# Nanobody substitutions against a bacterial DUF4326 domain

This mostly helical site mixes glutamates with hydrophobic side chains, which poses a chemical problem. A carboxylate taken out of water needs replacement hydrogen bonds, while a nonpolar patch needs close packing, and a binder must supply both within a small area.

The target is a bacterial DUF4326 domain-containing protein: MSDLITQPMRIQRKRVKGWRLPANTVCVTRPGPWGNPFGSASEFNEAVECCSELRHVPEWMDFEKGQRILWIIEHMDELKGKNLACYCPPEKRCHADMLLIWSNL

The starting binder is a 123-residue nanobody: QVQLQESGGGLVQAGGSLRLSCTASGRTDILGFMGWFRQAPGKEREFVATVSSLGRLTDYADSVKGRFTISRDNAKNTVYLQMNSLKPEDTAVYYCAARPLPIRRSVDEYNYWGQGTQVTVSS

Backbone model:
């Protein structure tokens, strides 16, 4: 079978009775530690970029949100090889998209 | 796939100015930091400037601080390098670069590169 079946992917988490997180999958929704503390995927992505470059929370960023970003950066290797589940429909941009890329480099 | 195309290079007298542009196409939604590197004849490619995906963090090589300004227009998928007070030692091929990951200044950490544009500064 194709290696595409074994590659990490974004999975839509459903808000329906009986739905369960698949094997080898990490939920990246709030209130979990992988949740996006910002209003958009673009803001999340820039926050990861900036906090990774600076290794501290920049002055213009909300400190609590920045501390969560620093935690995500430090633990990002834990996501390597795992599917990432979020509520966003597949066609909508989500912070999980870049988490998949960053964690699997 | 991401493709980067530079423009705006040329010949200029010392003390003059040029503005370089770099337009990204393809999967531009995954781009993070974008920036500029340059390579003079006989030298290794070196970092010039970089800008974060929404523009809120910039950085410059010490040799260009105060003379060069990097900026970004995401509506056009374009990064600019405004080069003022040019010196003969700024003569180089200038390369646009991009990555989807948090930036490091090392050349080896960028995933996407343009083909380069020549800037020549005559005395």
């Amino acid at each position: 079978m194709s290696d595409l079946i074994t590659q990490p992917m974004r999975i839509q988490r459903k808000r329906v009775k009986g739905w369960r997180l698949p094997a080898n999958t990490v939920c990246v929704t709030r209130p979990g530690p992988w949740g996006n503390p910002f209003g958009s995927a673009s803001e999340f992505n820039e926050a990861v970029e900036c906090c990774s470059e600076l290794r501290h929370v920049p002055e213009w960023m909300d400190f609590e949100k920045g501390q969560r970003i620093l935690w995500i950066i430090e633990h990002m290797d834990e996501l390597k090889g795992k599917n990432l589940a979020c509520y966003c429909p597949p066609e909508k941009r989500c912070h999980a998209d870049m988490l998949l890329i960053w964690s699997n480099l | 796939q991401v493709q980067l195309q530079e423009s705006g290079g040329g010949l200029v007298q010392a003390g003059g100015s040029l503005r370089l542009s770099c337009t990204a196409s393809g999967r531009t939604d995954i781009l993070g930091f974008m920036g500029w590197f340059r390579q003079a004849p006989g030298k290794e490619r070196e970092f010039v400037a970089t800008v974060s995906s929404l523009g809120r963090l910039t950085d410059y090589a010490d040799s260009v601080k105060g003379r060069f300004t990097i900026s970004r227009d995401n509506a056009k998928n374009t990064v600019y390098l405004q080069m003022n007070s040019l010196k003969p030692e700024d003569t180089a091929v200038y390369y646009c670069a991009a990555r989807p990951l948090p930036i490091r200044r090392s050349v080896d950490e960028y995933n996407y590169w343009g083909q380069g544009t020549q800037v020549t500064v005559s005395s």

All structures and binding outcomes here come from a model, and none has been measured. Numbering is sequential along each chain and follows no antibody scheme.

Initially, the binder's CDR2 surrounds target E46, while CDR1 and CDR3 reach target E49, E53, M98, I101 and W102. Each variant makes substitutions in the incumbent, the best binder so far, and is compared with it.

## S53L, L57I and I103T

In CDR2, binder S53 hydrogen-bonds to target E49, and binder L57 packs against target C50 and L54. Binder I103 in CDR3 has no steady partner.

Predicted affinity decreases sharply, and no reliable complex emerges. Leucine cannot replace the serine hydroxyl, a plausible cost, although the three substitutions cannot be judged separately.

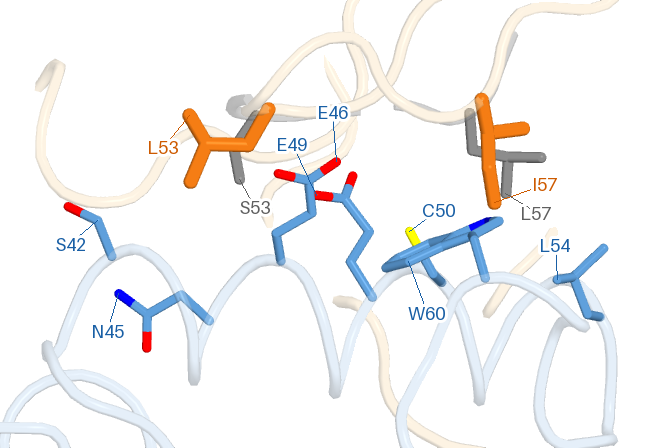
S53L and L57I near target E46, E49, C50 and L54, with old side chains gray, new ones orange and target residues blue. Each close-up shows one of several predicted models, with close polar atoms joined by dashes; a bond that most other predictions lack is treated as absent in the text.

## G32S, L57D and R104N

Binder G32 in CDR1 grazes target E49, binder L57 covers target C50 and L54, and binder R104 in CDR3 makes no lasting contact.

This variant is predicted to bind far worse, with its placement uncertain. Aspartate is the likeliest suspect, since it would bring negative charge to a nonpolar patch flanked by glutamates.

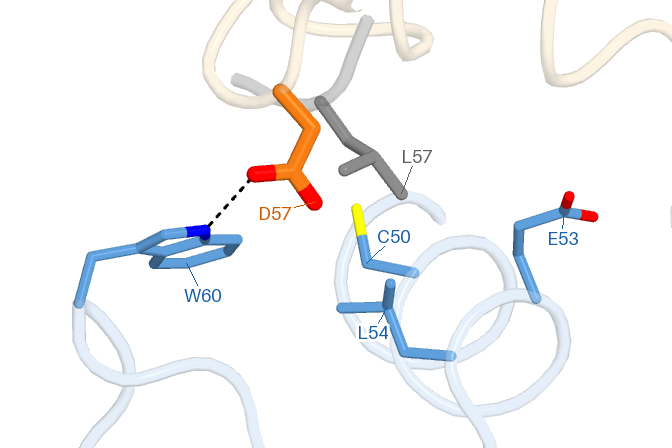
L57D beside target C50, E53, L54 and W60.

## L54E and D59A

Binder L54 lies across target S42, E43 and E46, with its backbone bonded to E46. Binder D59, also in CDR2, has no consistent contact.

The pair is predicted to impair binding severely, and the model cannot settle on a pose. Repulsion between the new glutamate and the two target glutamates could explain this, though D59A may contribute.

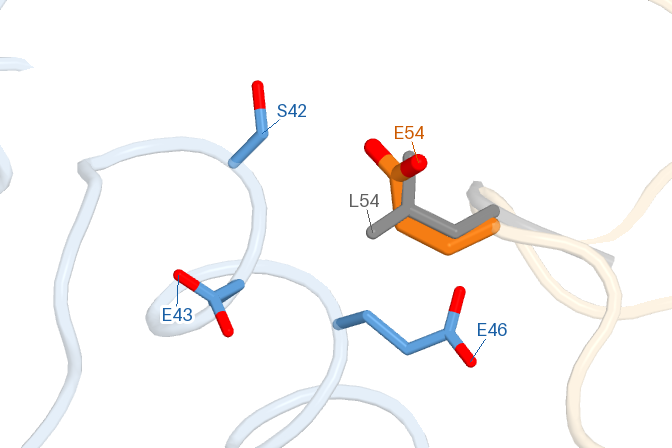
L54E near target S42, E43 and E46.

## G55Y and L101I

The backbone of binder G55 hydrogen-bonds to target E46, while binder L101 in CDR3 rests on target W102.

The result is expected to be a much weaker binder, with no dependable pose. Glycine permits turn geometries that tyrosine finds costly, so CDR2 may be distorted, but the effect of L101I is unresolved.

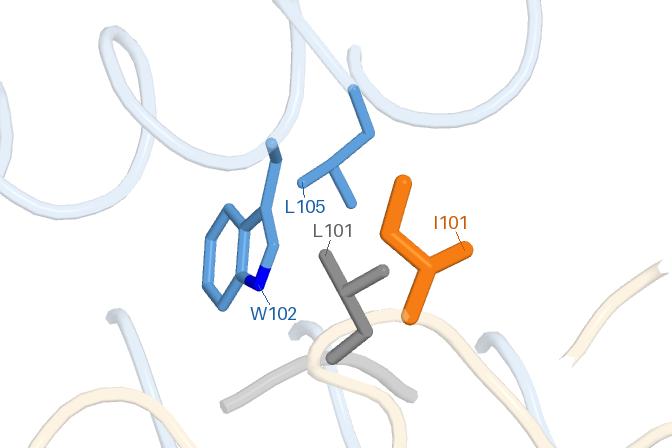
L101I beside target W102 and L105.

## R56Y and I103H

Binder R56 makes a salt bridge and a backbone hydrogen bond to target E46, and packs against both it and target W60. Binder I103 has no regular partner.

Predicted affinity decreases. Tyrosine keeps the packing and backbone bond but loses the salt bridge, and histidine finds no steady contact. Binder S53 gains bonds to target E46, while binder G55 loses its bond and binder S52 its packing there. The missing charge and this rearrangement probably account for the drop.

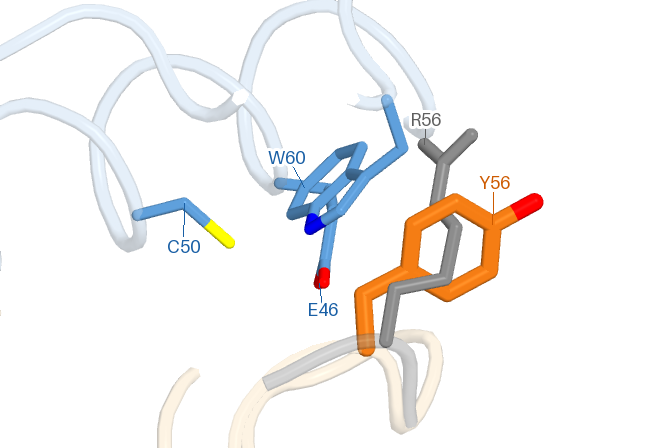
R56Y with target E46, C50 and W60.

## S52R and P102M

Binder S52 in CDR2 hydrogen-bonds to target E46 and sits against it. Binder P102 in CDR3 lies on target W102.

The variant is far inferior by the score and has no trustworthy pose. Arginine suits an acid in charge, but may be too large for the serine's space. Removing proline could also loosen CDR3.

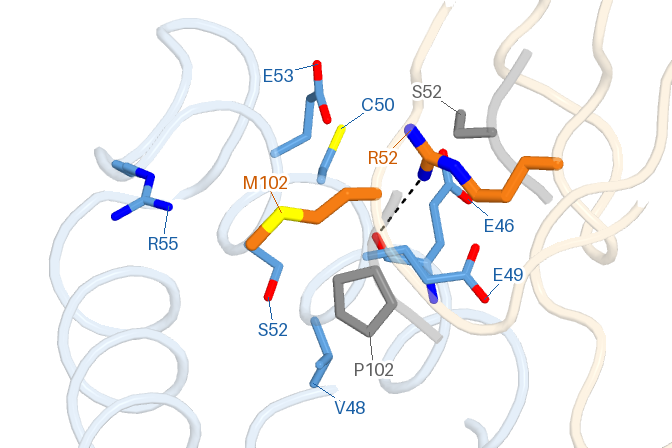
S52R and P102M near target E46, V48, E49, C50, S52 and E53.

## F33P and P100I

Binder F33 in CDR1 packs against target E49 and E53, whereas binder P100 in CDR3 has no stable contact.

Predicted affinity increases, and this becomes the incumbent. Binder P33 retains the contact with target E49, and binder I100 brushes target M98, I101, W102 and L105. CDR3 also shifts, with binder L101 now against target V48, E49 and S52. Less bulk and a changed loop backbone may allow a better fit, but neither substitution can be credited alone.

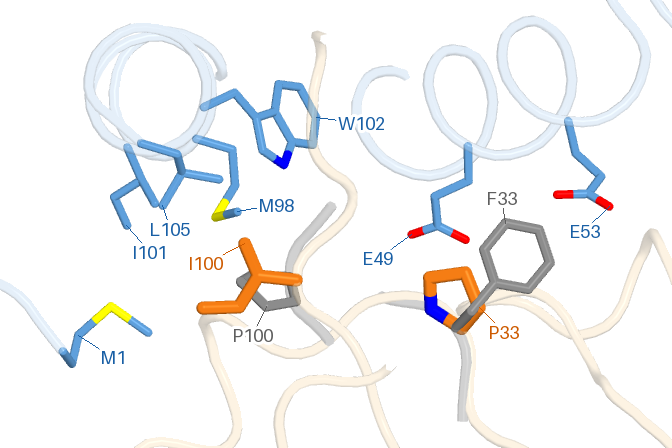
F33P and P100I with target E49, E53, M98, I101, W102 and L105.

## P102T and R104K

Binder P102 now only skims target S52 and L105, and binder R104 lies near target K80, another positive charge.

Together these substitutions are predicted to impair binding. Threonine makes light contacts that include target W102, and lysine has no steady partner. Binder L101 and I103 gain packing, while binder L57 loses a contact with target E53. The contacts give no clear explanation, though proline's rigidity may matter.

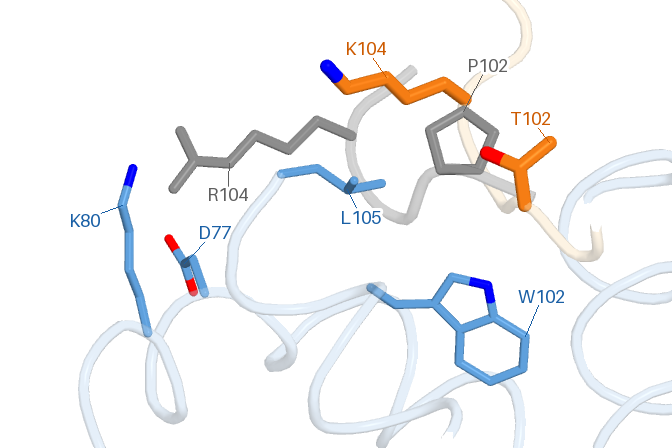
P102T and R104K near target K80, W102 and L105.

## L57I, I100T and L101G

Binder L57 packs against target C50, E53 and L54, and binder I100 grazes the patch around target W102. Binder L101 contacts target V48, E49 and S52 and makes a backbone bond to target W102.

Predicted affinity decreases steeply, leaving no credible pose. Glycine could make CDR3 too flexible, or isoleucine's branching could spoil the fit at binder position 57. Both variants containing L57I fare badly, but both have other changes.

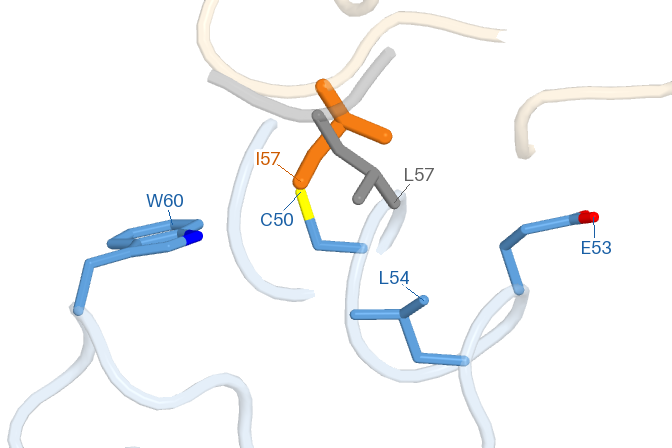
L57I beside target C50, E53, L54 and W60.

## L54F, G55D and R104K

Binder L54 and G55 both direct backbone hydrogen bonds at target E46, with the leucine also covering target S42 and E43. Binder R104 sits near target K80.

This combination is predicted to bind much worse and cannot be placed reliably. An added acid beside target E46, the loss of glycine and a bulkier neighbor could each disturb the turn.

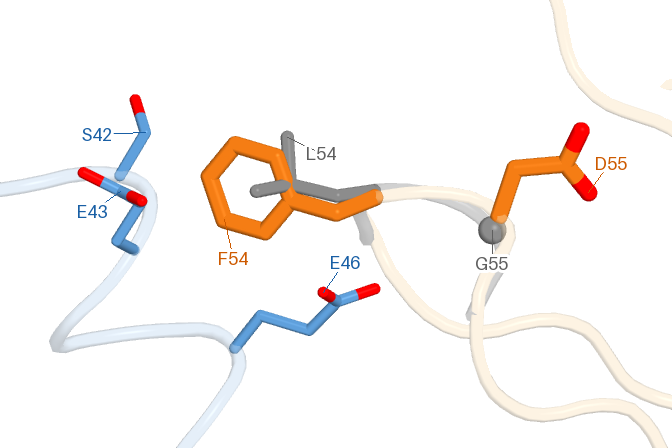
L54F and G55D near target S42, E43 and E46, with the variant laid onto the earlier design's pose.

## G55N

Binder G55 engages target E46 through its backbone alone.

The variant is expected to be a weaker binder. Asparagine preserves the hydrogen bond, so the contacts do not explain the decline. A backbone preference for glycine would fit this result and those with tyrosine and aspartate.

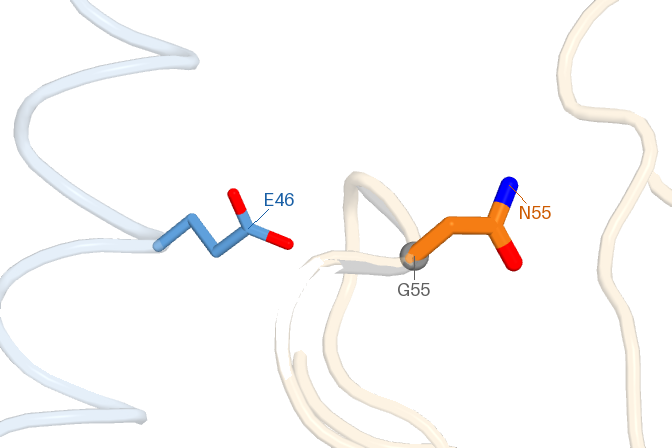
G55N next to target E46.

## R56K

This substitution keeps the positive charge of binder R56, which forms a salt bridge with target E46 and leans on target W60.

Predicted affinity decreases. Lysine retains the packing and backbone bond, but the salt bridge disappears and CDR2 rearranges as it does with tyrosine. A new salt bridge from binder R99 to target E53 does not compensate. Arginine's flat guanidinium group, with its several donors, appears to matter beyond its charge.

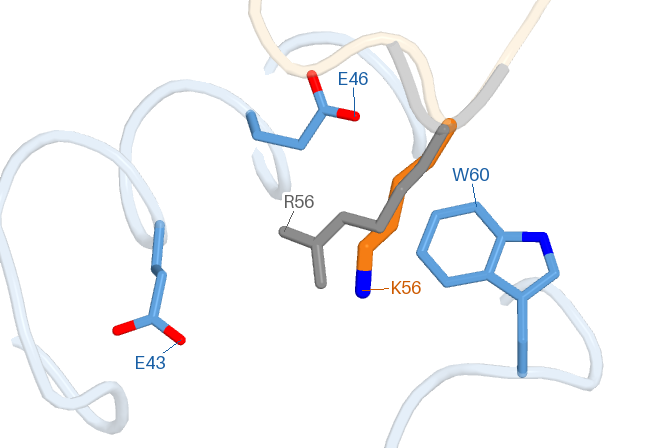
R56K with target E43, E46 and W60.

## L101N

Binder L101 packs against target V48, E49 and S52, and its backbone bonds to target W102.

Asparagine is predicted to improve binding, and the variant takes over as incumbent. Binder N101 gives up those contacts and rests against target L105. Fewer contacts do not readily explain a gain, but a small polar residue may let the surrounding loop settle more comfortably.

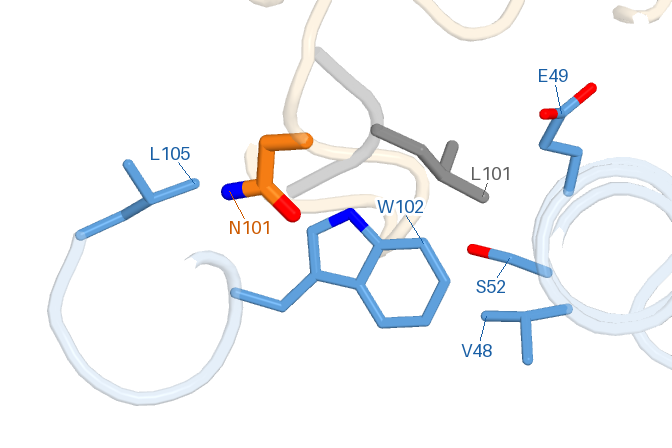
L101N near target V48, E49, S52, W102 and L105.

## D108E

Binder D108, late in CDR3, has no steady contact with the target.

Predicted affinity is essentially unchanged, so the incumbent stays. Glutamate also finds no partner, as might be expected for a conservative change away from the interface.

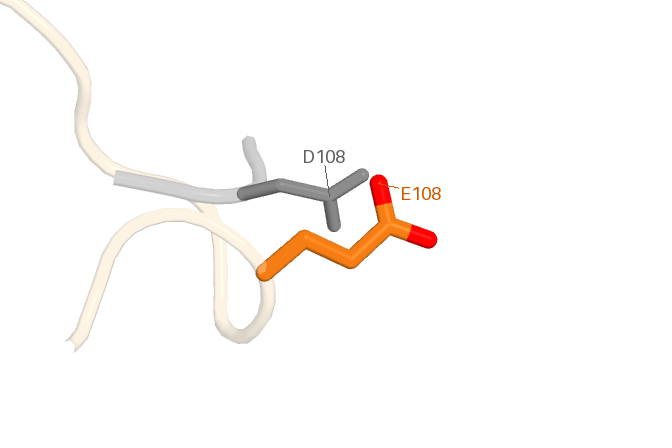
D108E, with no target residue close enough to be drawn.

## I30L, G32Q and R56N

In CDR1, binder I30 lightly touches target M98 and I101, and binder G32 grazes target E49. Binder R56 supplies the salt bridge to target E46.

The variant is expected to be a far weaker binder, and its pose is uncertain. Losing arginine probably contributes, given the other replacements there, while the CDR1 changes may add to the damage.

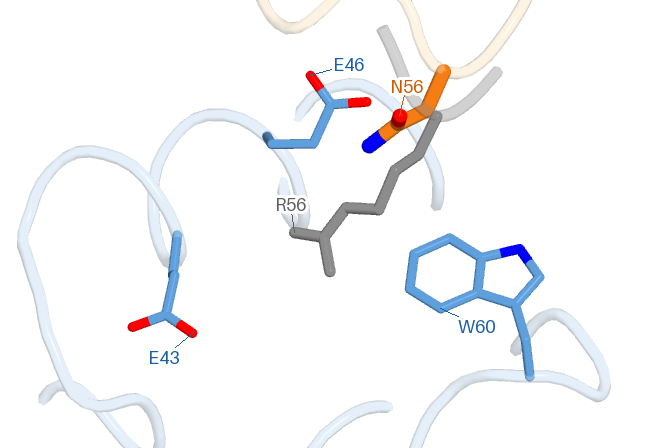
R56N near target E43, E46 and W60.

## S106G, V107I and D108E

None of these three binder residues in CDR3 touches the target consistently.

The variant is superior by the score and becomes the incumbent. The new residues also lack steady contacts, but binder I103 now packs against target V48. Binder R105 gains a hydrogen bond to the backbone of target E53 and packing against target R55. The benefit thus seems to come through loop shape. Since D108E alone is neutral, it probably requires at least one of the other two substitutions.

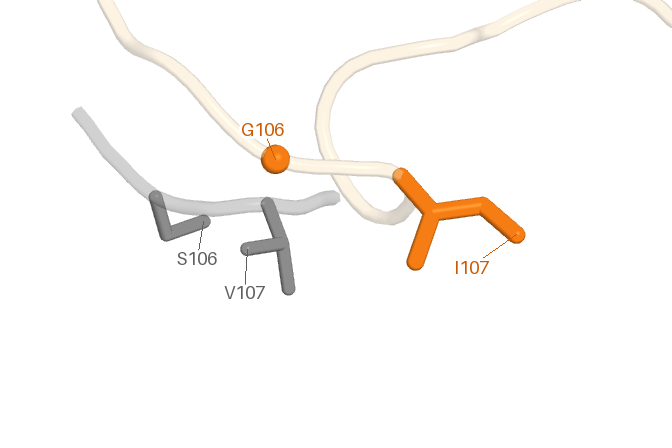
S106G and V107I, with the old binder laid onto the new pose and no target residue close enough to be drawn.

## P33S, I103Y and R105Y

Binder P33 rests on target E49, and binder I103 sits among target V48, I73 and M76. Binder R105 bonds to the backbone of target E53 and packs against target R55 despite their like charges.

This variant is predicted to bind worse. Serine only brushes target E49. Binder Y103 trades the hydrophobic cluster for a backbone bond to target S52, and binder Y105 keeps its packing but loses the hydrogen bond. These losses presumably outweigh new packing by binder I30 and P102.

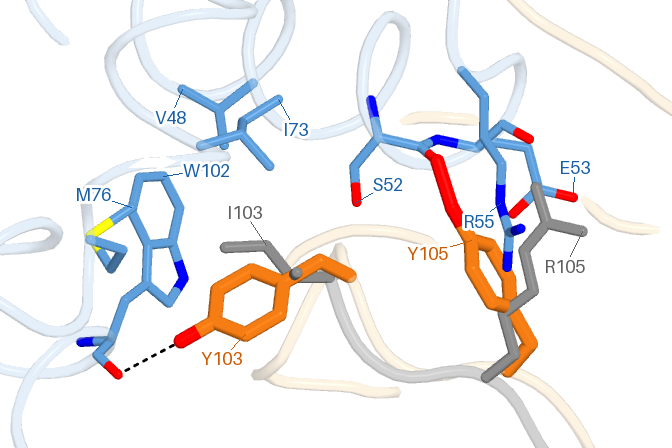
I103Y and R105Y with target V48, S52, E53, R55, I73 and M76.

## I100T

Binder I100 now makes a backbone hydrogen bond to target W102.

Predicted affinity stays about level, and the substitution is not kept. Threonine preserves the bond, suggesting that a similarly branched side chain serves here whether or not it is fully nonpolar.

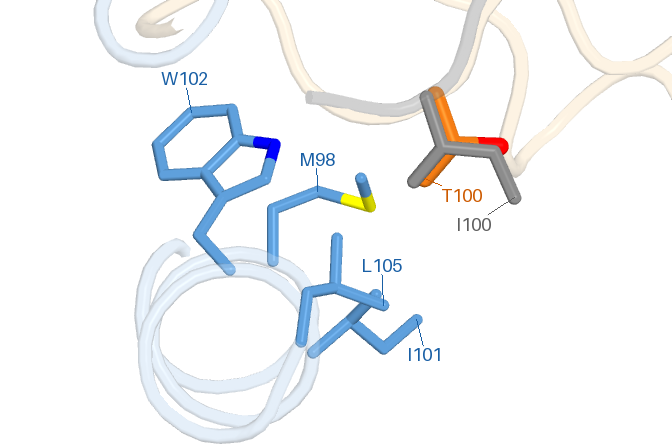
I100T near target M98, I101, W102 and L105.

## S53R and L54M

Binder S53 bonds to target E49 through both side chain and backbone. Binder L54 covers target S42, E43 and E46, with a backbone bond to the last.

Predicted affinity decreases greatly. Binder R53 forms a salt bridge with target E49, and binder R105 gains one with target E53, but the serine's hydrogen bonds are gone. Methionine touches only target E46, which loses its backbone bonds from binder positions 54, 55 and 56. The new ion pairs apparently cannot pay for that disrupted network.

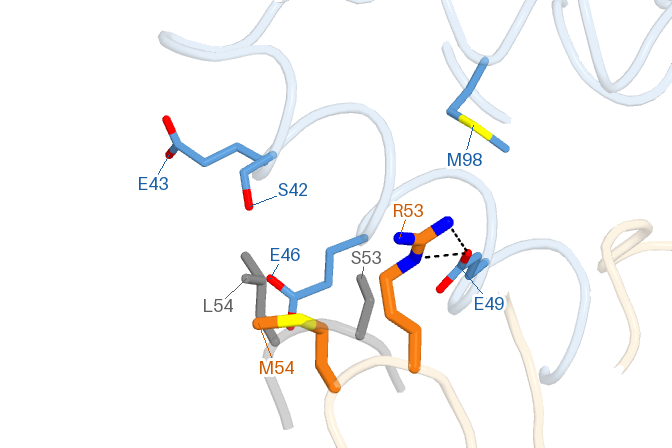
S53R and L54M with target S42, E43, E46, E49 and M98.

## What this target wants from a binder

The best design carries F33P, P100I, L101N, S106G, V107I and D108E: QVQLQESGGGLVQAGGSLRLSCTASGRTDILGPMGWFRQAPGKEREFVATVSSLGRLTDYADSVKGRFTISRDNAKNTVYLQMNSLKPEDTAVYYCAARINPIRRGIEEYNYWGQGTQVTVSS

It is predicted to bind far better than the starting nanobody, and its modelled interface is confident.

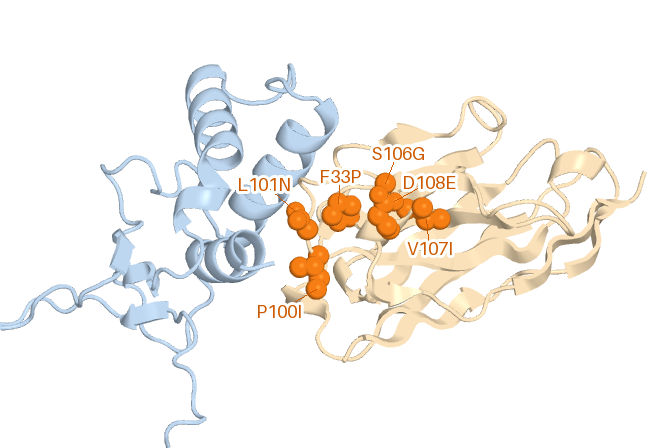
The final complex, with the target pale blue, the binder pale orange and side chains that differ from the start shown as orange spheres.

The predictions favor leaving CDR2 intact, since every variant that alters it scores lower, although most carry several changes. Binder S52 and S53 supply small hydrogen-bond donors for target E46 and E49. The backbones of binder L54, G55 and R56 converge on target E46, and single substitutions support glycine at 55 and arginine at 56. Binder L54 and L57 add aliphatic packing on either side.

CDR3 offers more room for change. The favored arrangement has a backbone bond from binder position 100 to target W102, with either isoleucine or threonine, followed by asparagine at 101 and proline at 102. Binder I103 provides a nonpolar side chain for target V48, I73 and M76, and binder R105 a donor for the backbone of target E53. In CDR1, compact binder P33 suffices against target E49. Residues outside the interface deserve attention too, because they appear to position CDR3.

The predictions argue against acids or extra bulk in the CDR2 turn, and against adding arginines simply because the site is acidic when doing so sacrifices the hydrogen bonds around target E46 and E49.